Shaping a minibinder against an NlpC/P60 domain

The binder covered a surface made largely of loops on an NlpC/P60 domain-containing protein from Streptosporangiales. Exposed tyrosines lay there among glycines, small polar residues and several basic side chains. The binder, 78 residues long, met this surface with its N-terminal loop and its first and third helices.

Target sequence: MVTSAATIGASLLVAGPVQAAAAPQQAATVSALTSVSKARAAKQKSRANYAVRYAYKQIGDPYRYGGTGPGSWDCSGLAGGSWRKAGVKLPRTTQQIYRAVKFKVSWKGAVAGDLLFFYGGKSHMGIYVGNGYMIHAPGSGRRVKKVKLNSYYKRNFSGAVRPGY

Starting binder sequence: QEENIFSEEMIEKIYEDLKKNIKSEEGLELYLRMRREIDEYLKNGDLKGASKLMYEYYAKFEELYEKEEEEEEEEEEQ

The two are predicted to dock like this:
């Protein structure tokens, strides 16, 4: 559930131009690119952890259609706002965020910090916090809450993305 | 800042998605009321109002389905 081979393996697969007897400068360039990929992944993880912690602090805030904080949120305002606080700019709406973040994730591949989308139009979203839970702003009359991703959420799942790369 | 404002086409797709989740008479009644109320906004060309009301109904459907899931789990345990 928590492991995502796509995150790491894709970086290593890009090293294919190195042939036997490659010049030392080409080998150093491949090694430098690998080090940059590791640094980017570490930074993404740090930002994901920050976004998750930020979302936890908003539990109990009321839902507000059009809300981008502080103190009240709609679904994309909370999820996108958490990542903006972590230093990653995301567009305003659920559909815009899905299109803008190119790193797509499966249900099984989701890790904490990933953004989960629901319904065929990707009209609702939340931030995955691990262990089968997400935090979201559920709708008018309710408050930001942590929910178990039960069978209802699984059958309505329509995509996930991993910001911060 | 911009808000989620759904086109009429998107609202129709959302209707299809929500219809697939109907498992009870209460769910059907909620769905039909949603259709009636949101369609009134669509008749008036008020996509922002329709979108705002859609999010109110999302909350109602989530609450209903959470209750239905809990009831199914309790029945299976007995």
């Amino acid at each position: 559930m928590v492991t995502s081979a796509a995150t790491i393996g894709a970086s290593l697969l890009v090293a294919g131009p190195v042939q036997a007897a490659a010049a030392p400068q080409q080998a150093a360039t491949v090694s430098a690119l690998t080090s940059v990929s590791k640094a980017r992944a570490a930074k993404q993880k740090s930002r994901a952890n920050y976004a998750v912690r930020y979302a936890y602090k908003q539990i109990g805030d009321p839902y507000r259609y059009g809300g981008t904080g502080p103190g009240s949120w709609d679904c994309s305002g909370l999820a996108g706002g958490s990542w903006r606080k972590a230093g990653v700019k995301l567009p305003r709406t659920t559909q815009q965020i899905y299109r803008a973040v190119k790193f797509k994730v499966s249900w099984k591949g989701a890790v904490a910090g990933d953004l989960l989308f629901f319904y065929g139009g990707k009209s609702h979203m939340g931030i995955y916090v691990g262990n089968g839970y997400m935090i979201h702003a559920p709708g008018s009359g309710r408050r930001v809450k942590k929910v178990k991703l039960n069978s209802y959420y699984k059958r309505n799942f329509s995509g996930a993305v991993r910001p911060g790369y | 800042q911009e808000e989620n404002i759904f086109s009429e086409e998107m609202i129709e797709k959302i209707y299809e998605d929500l219809k697939k989740n109907i498992k009870s008479e209460e769910g059907l009644e909620l769905y039909l009321r949603m259709r009636r109320e949101i369609d009134e906004y669509l008749k008036n060309g008020d996509l922002k109002g329709a979108s705002k009301l859609m999010y109110e109904y999302y909350a109602k459907f989530e609450e209903l389905y959470e209750k239905e899931e809990e009831e199914e789990e309790e029945e299976e345990e007995q």

All structures and changes in binding described here were predicted, not measured. Each mutant was made from the best design so far and compared with it. Mutations always refer to the binder, and since both chains have a Y65, it pays to watch whose is meant.

Mutant K52H was predicted to be a greatly improved binder and was kept. In helix 3, histidine lay against target Y65, as lysine had. Elsewhere, binder N4 gained a hydrogen bond to target S76, and binder E66 met target Y153. These modest changes did not clearly explain so large a gain.

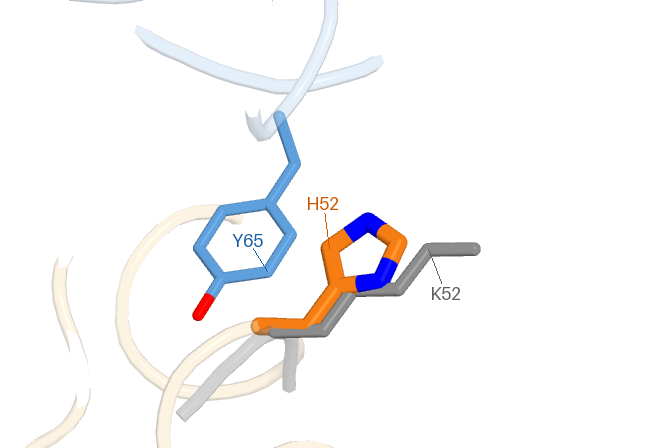
K52H beside target Y65, with the old side chain gray, the new one orange and target residues blue. In every panel, a dashed line is a polar contact in that particular model; a bond that most other predictions lack is treated as absent in the text.

Consider E2K+E56K. Predicted affinity rose, and both mutations were carried forward. Position 2 kept its hydrogen bond to target R92, which used the backbone and so needed no particular side chain. K56 only grazed target S140, where glutamate had packed, while binder Y55 gained contact with target Y63. Making this very acidic binder less negative may have helped.

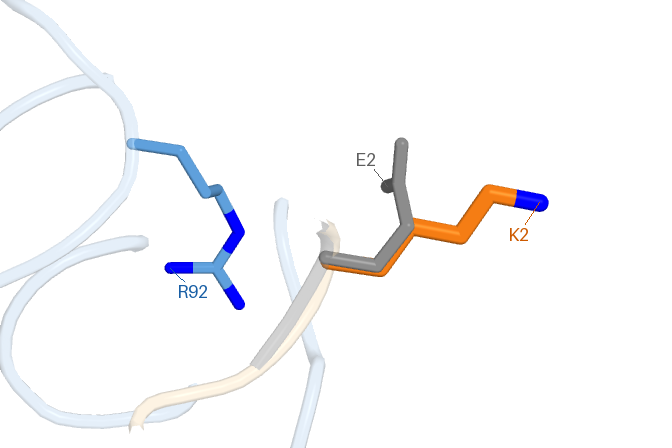
E2K with target R92.

Carrying A59E+Y65F, the binder was severely impaired in predicted binding. No reliable bound arrangement emerged, leaving no new contacts to read. A59 had sat against target G139, and binder Y65 against target Y152. Glutamate may have been too bulky so near the target backbone, although the loss of the tyrosine hydroxyl could also have mattered.

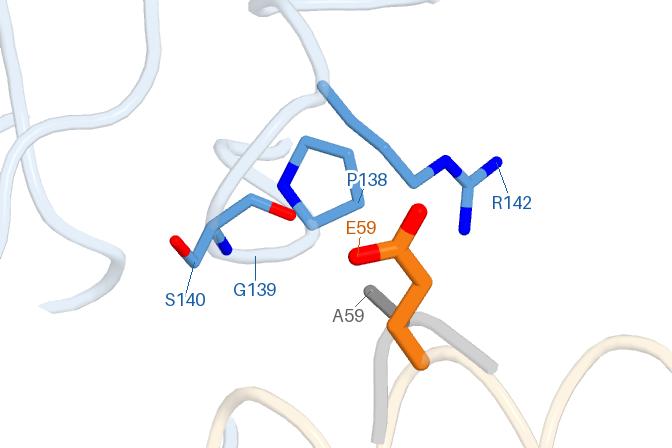
A59E with target P138, G139, S140 and R142.

Y58R, when placed in the best design so far, shifted predicted binding very unfavorably, and the complex could not be modelled with confidence. In helix 3, Y58 had packed against target Y119 and S123 and hydrogen-bonded to S123. A flexible, charged arginine was probably a poor substitute for that flat ring and its hydroxyl.

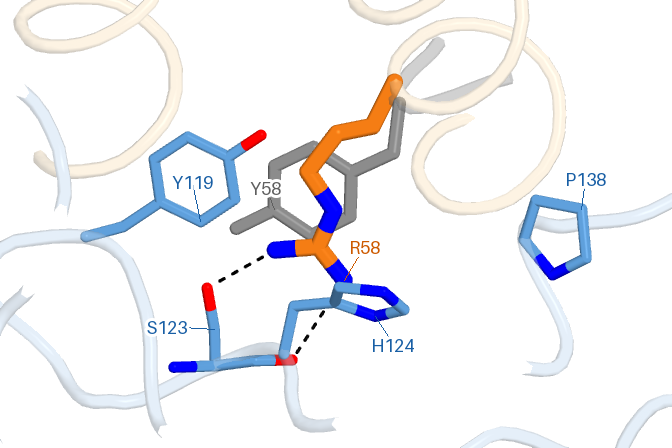
Y58R with target Y119, S123, H124 and P138.

The Y55R+Y58H mutant showed greatly reduced predicted binding, again without a dependable placement. Y55 had nestled among target Y63, Y65, C75 and S123, hydrogen-bonding to the backbones of S123 and S140. Two tyrosines one helical turn apart were replaced at once, so neither mutation could be blamed alone.

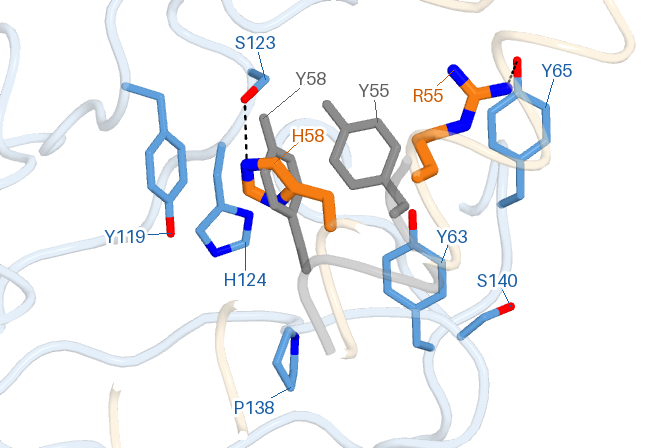
Y55R+Y58H with target Y63, Y65, Y119, S123, H124, P138 and S140.

Modelling suggested that E3R+D17L+K23M+E63D badly hindered recognition of the target, leaving the binder's position uncertain. E3 had touched target Y65, K23 had sat near the like charge of target R155, and E63 had brushed target R142. D17, in helix 1, had packed on target Y119 and hydrogen-bonded to the backbone of G120. Leucine's side chain cannot form such a bond, making it one suspect among four.

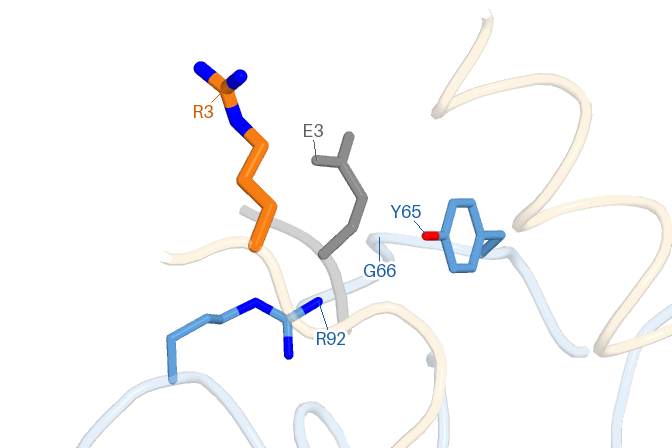
E3R laid onto the earlier design's pose, with target Y65, G66 and R92.

Mutant M10D+H52K behaved in prediction as an improved binder and became the best design so far. D10 retained methionine's contact with target G121 and added a hydrogen bond to target Q95, a plausible match for a polar patch. The restored K52 still lay against target Y65. Thus the histidine that had helped earlier proved dispensable in this setting.

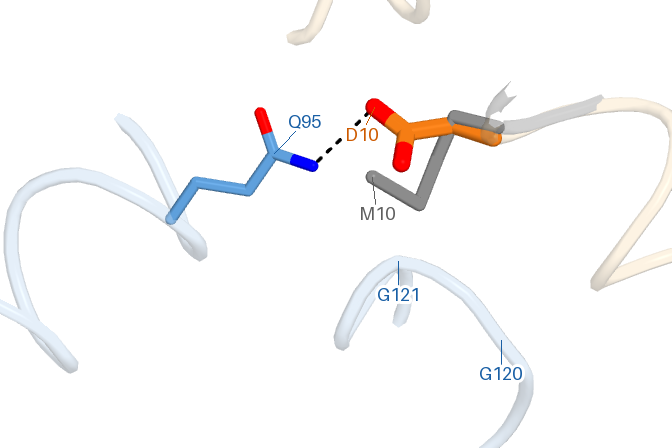
M10D with target Q95, G120 and G121.

Consider Y55H+K60L. Predicted affinity was neither raised nor lowered, so the mutant was set aside. H55 lost tyrosine's contact with target Y65 but kept the hydrogen bond to the S123 backbone and added one to target H124. A smaller polar ring could apparently serve here. L60 just reached target R142, whereas lysine had made no steady contact.

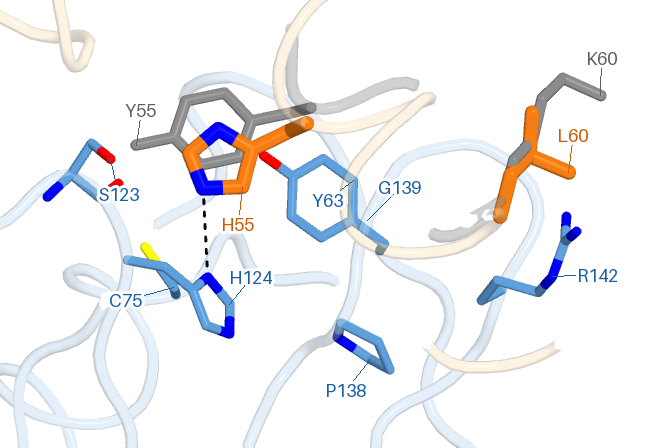
Y55H+K60L with target Y63, C75, S123, H124, P138, G139 and R142.

With Y58R+E62A, the binder was heavily impaired in predicted binding and found no convincing placement. Besides giving up the Y58 ring, it lost the salt bridge from E62 to target R142 and hydrogen bonds to target H136 and Y153. Because Y58R alone had been so damaging, this said little about position 62.

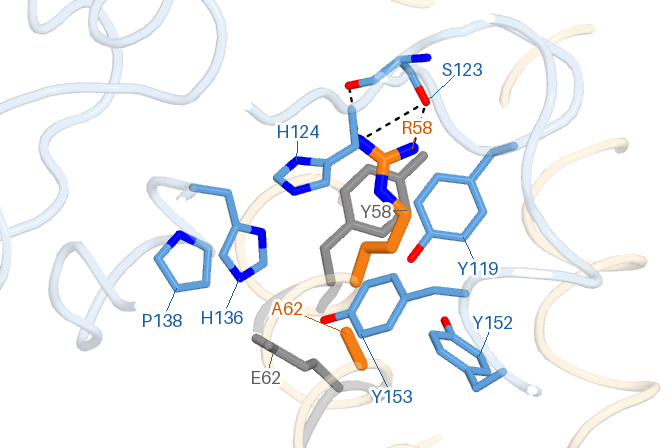
Y58R+E62A with target Y119, S123, H124, H136, P138, Y152 and Y153.

K2R+I5V left predicted binding about where it was and was not kept. R2 made the same backbone hydrogen bond to target R92, and V5, like isoleucine, only skimmed target Y65 and Q95. Both were conservative changes to loop side chains that did little at the interface.

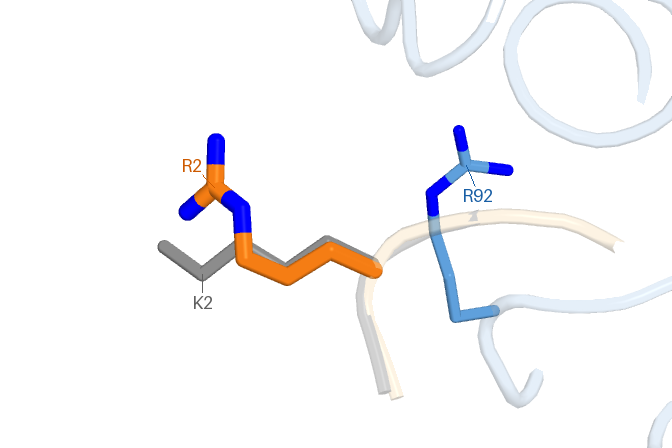
K2R with target R92.

The S51A+E62D mutant showed improved predicted binding and was adopted. A51 packed against target Y65, which serine had scarcely touched. The shorter acid at 62 kept its hydrogen bond to target Y153, but traded H136 and R142 for packing on P138 and a salt bridge with K145. Binder K23 and E68 also engaged target Y152. Either mutation, or both, could have supplied the gain.

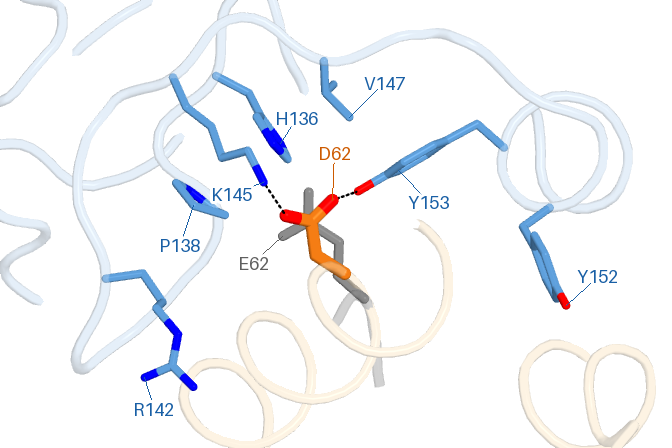
E62D with target H136, P138, R142, K145, V147, Y152 and Y153.

The model suggested that N21L+Y58M greatly hindered recognition. L21 still touched target Y152 but lacked asparagine's hydrogen bonds to target R155 and N156. M58 kept target Y119 but lost S123 and H124, and binder D62 lost its salt bridge. Hydrophobic contact alone seemed insufficient in place of these polar interactions.

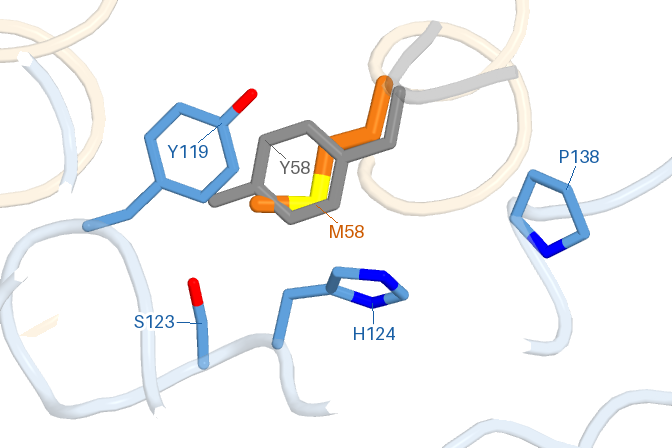
Y58M with target Y119, S123, H124 and P138.

Mutant F6I+E12Q was predicted to be roughly equivalent to the best design so far, which stayed in place. In the N-terminal loop, I6 preserved phenylalanine's contact with target S123 but not Q95. Position 12 made no lasting target contact with either side chain. Small gains and losses elsewhere may have balanced out.

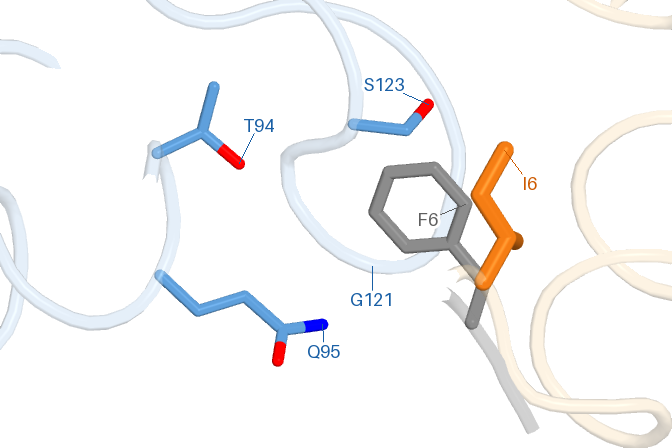
F6I with target T94, Q95, G121 and S123.

Consider K48L+D62A. Predicted affinity fell. L48 rested on target Y65 as lysine had, but A62 lost the K145 salt bridge, the Y153 hydrogen bond and the P138 contact. That made the missing acid the likelier cause, although it was not tested alone.

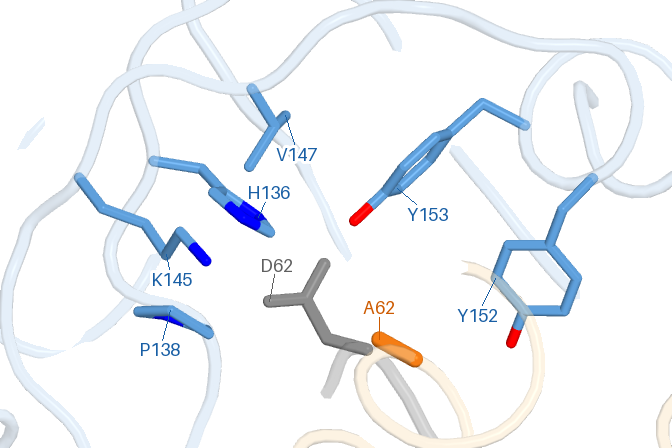
D62A with target H136, P138, K145, V147, Y152 and Y153.

Carrying E3Y+A59G+E69Q+E70K, the binder improved in predicted binding, and all four mutations were retained. Y3 lay across target Y65 and G66, where glutamate had reached only Y65. G59 lightly touched the target's P138 to R142 loop, on which alanine had packed, and binder E66 gained a salt bridge with R142. Q69 loosened its contact with target N150, and position 70 remained uninvolved. Broader aromatic packing, extra room and reduced negative charge were all possible contributors.

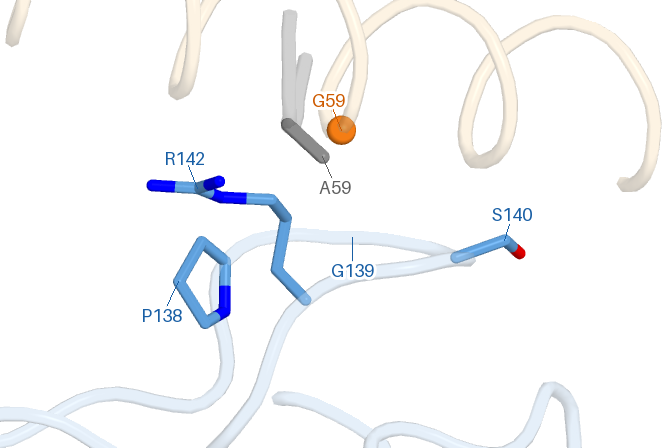
A59G with target P138, G139, S140 and R142.

I5M+Y55W shifted predicted binding unfavorably. M5 remained as peripheral as isoleucine. W55 touched more of the target, adding C75 and H124, yet lost the hydrogen bond to the S123 backbone that both tyrosine and histidine had made. Binder Y58 also lost contact with H124. The larger ring may have crowded a site where a well-placed polar group mattered more than bulk.

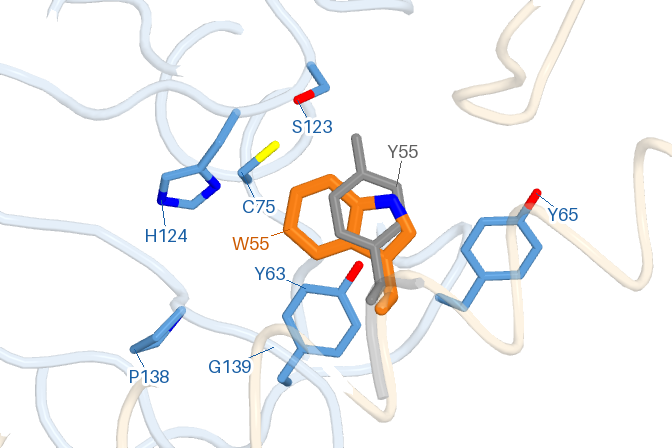
Y55W with target Y63, Y65, C75, S123, H124, P138 and G139.

The A51K+Y65R mutant showed sharply reduced predicted binding. K51, like the alanine in the best design so far, hardly touched target Y65. Binder R65 kept the packing on target Y152 and even added a hydrogen bond, so local contacts did not explain the drop. However, binder K2 and N4 lost their backbone hydrogen bonds to target R92 and Y65, suggesting that the N-terminal loop had been disturbed.

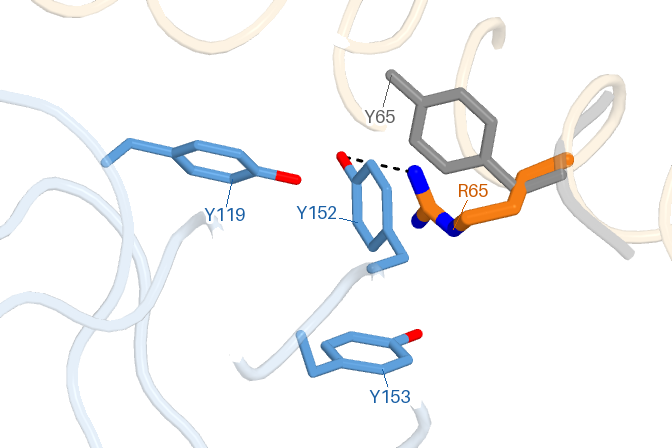
Binder Y65R with target Y119, Y152 and Y153.

The model suggested that Y3W did not appreciably affect recognition, and it was not adopted. Tryptophan covered target Y65 and G66 just as tyrosine had, while binder N4 lost a hydrogen bond to target T94. This site seemed to accept either ring.

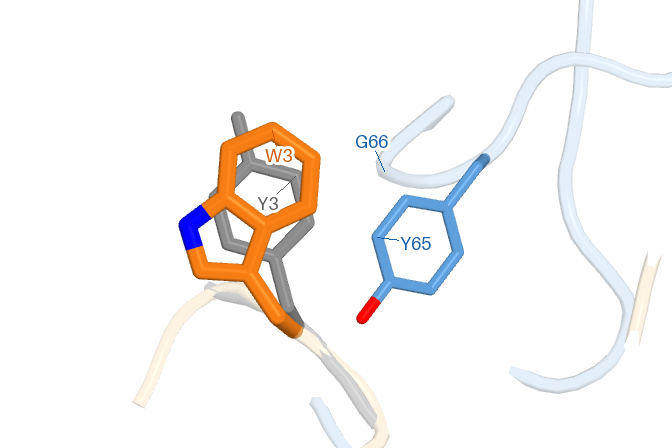
Y3W with target Y65 and G66.

The overall best design carried E2K+E3Y+M10D+S51A+E56K+A59G+E62D+E69Q+E70K, with position 52 back at lysine. It was predicted to bind far better than the starting design, through a confidently modelled interface.

Final binder sequence: QKYNIFSEEDIEKIYEDLKKNIKSEEGLELYLRMRREIDEYLKNGDLKGAAKLMYKYYGKFDELYEKEQKEEEEEEEQ

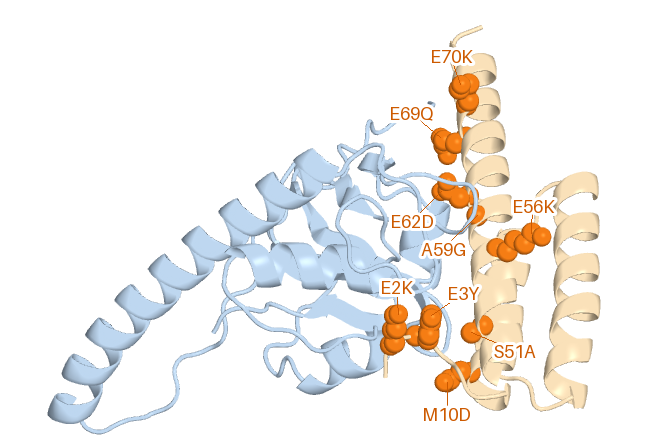
The final complex, with the target pale blue, the binder pale orange and side chains that differ from the start as orange spheres.

For this target, the predictions favored an interface built around helix 3. The clearest preference was for tyrosine at 58, against target Y119, S123 and H124, since every mutant replacing it fared much worse. Position 55 suited a ring able to hydrogen-bond to the S123 backbone, either tyrosine or histidine. Position 62 suited an acid facing target R142 and K145, with aspartate in the best design. Small residues at 51 and 59 and tyrosine at binder position 65 were also favored, though these were only changed alongside other mutations.

With the same caution, the predictions favored polar D10, D17 and N21 along helix 1, and an aromatic residue at 3 over target Y65 and G66, beside the hydrogen bonds of binder N4. They argued against arginine at 58 and, less directly, against tryptophan or arginine at 55, long charged side chains at 51 or 59, and exchanging hydrogen-bonding residues for purely hydrophobic ones.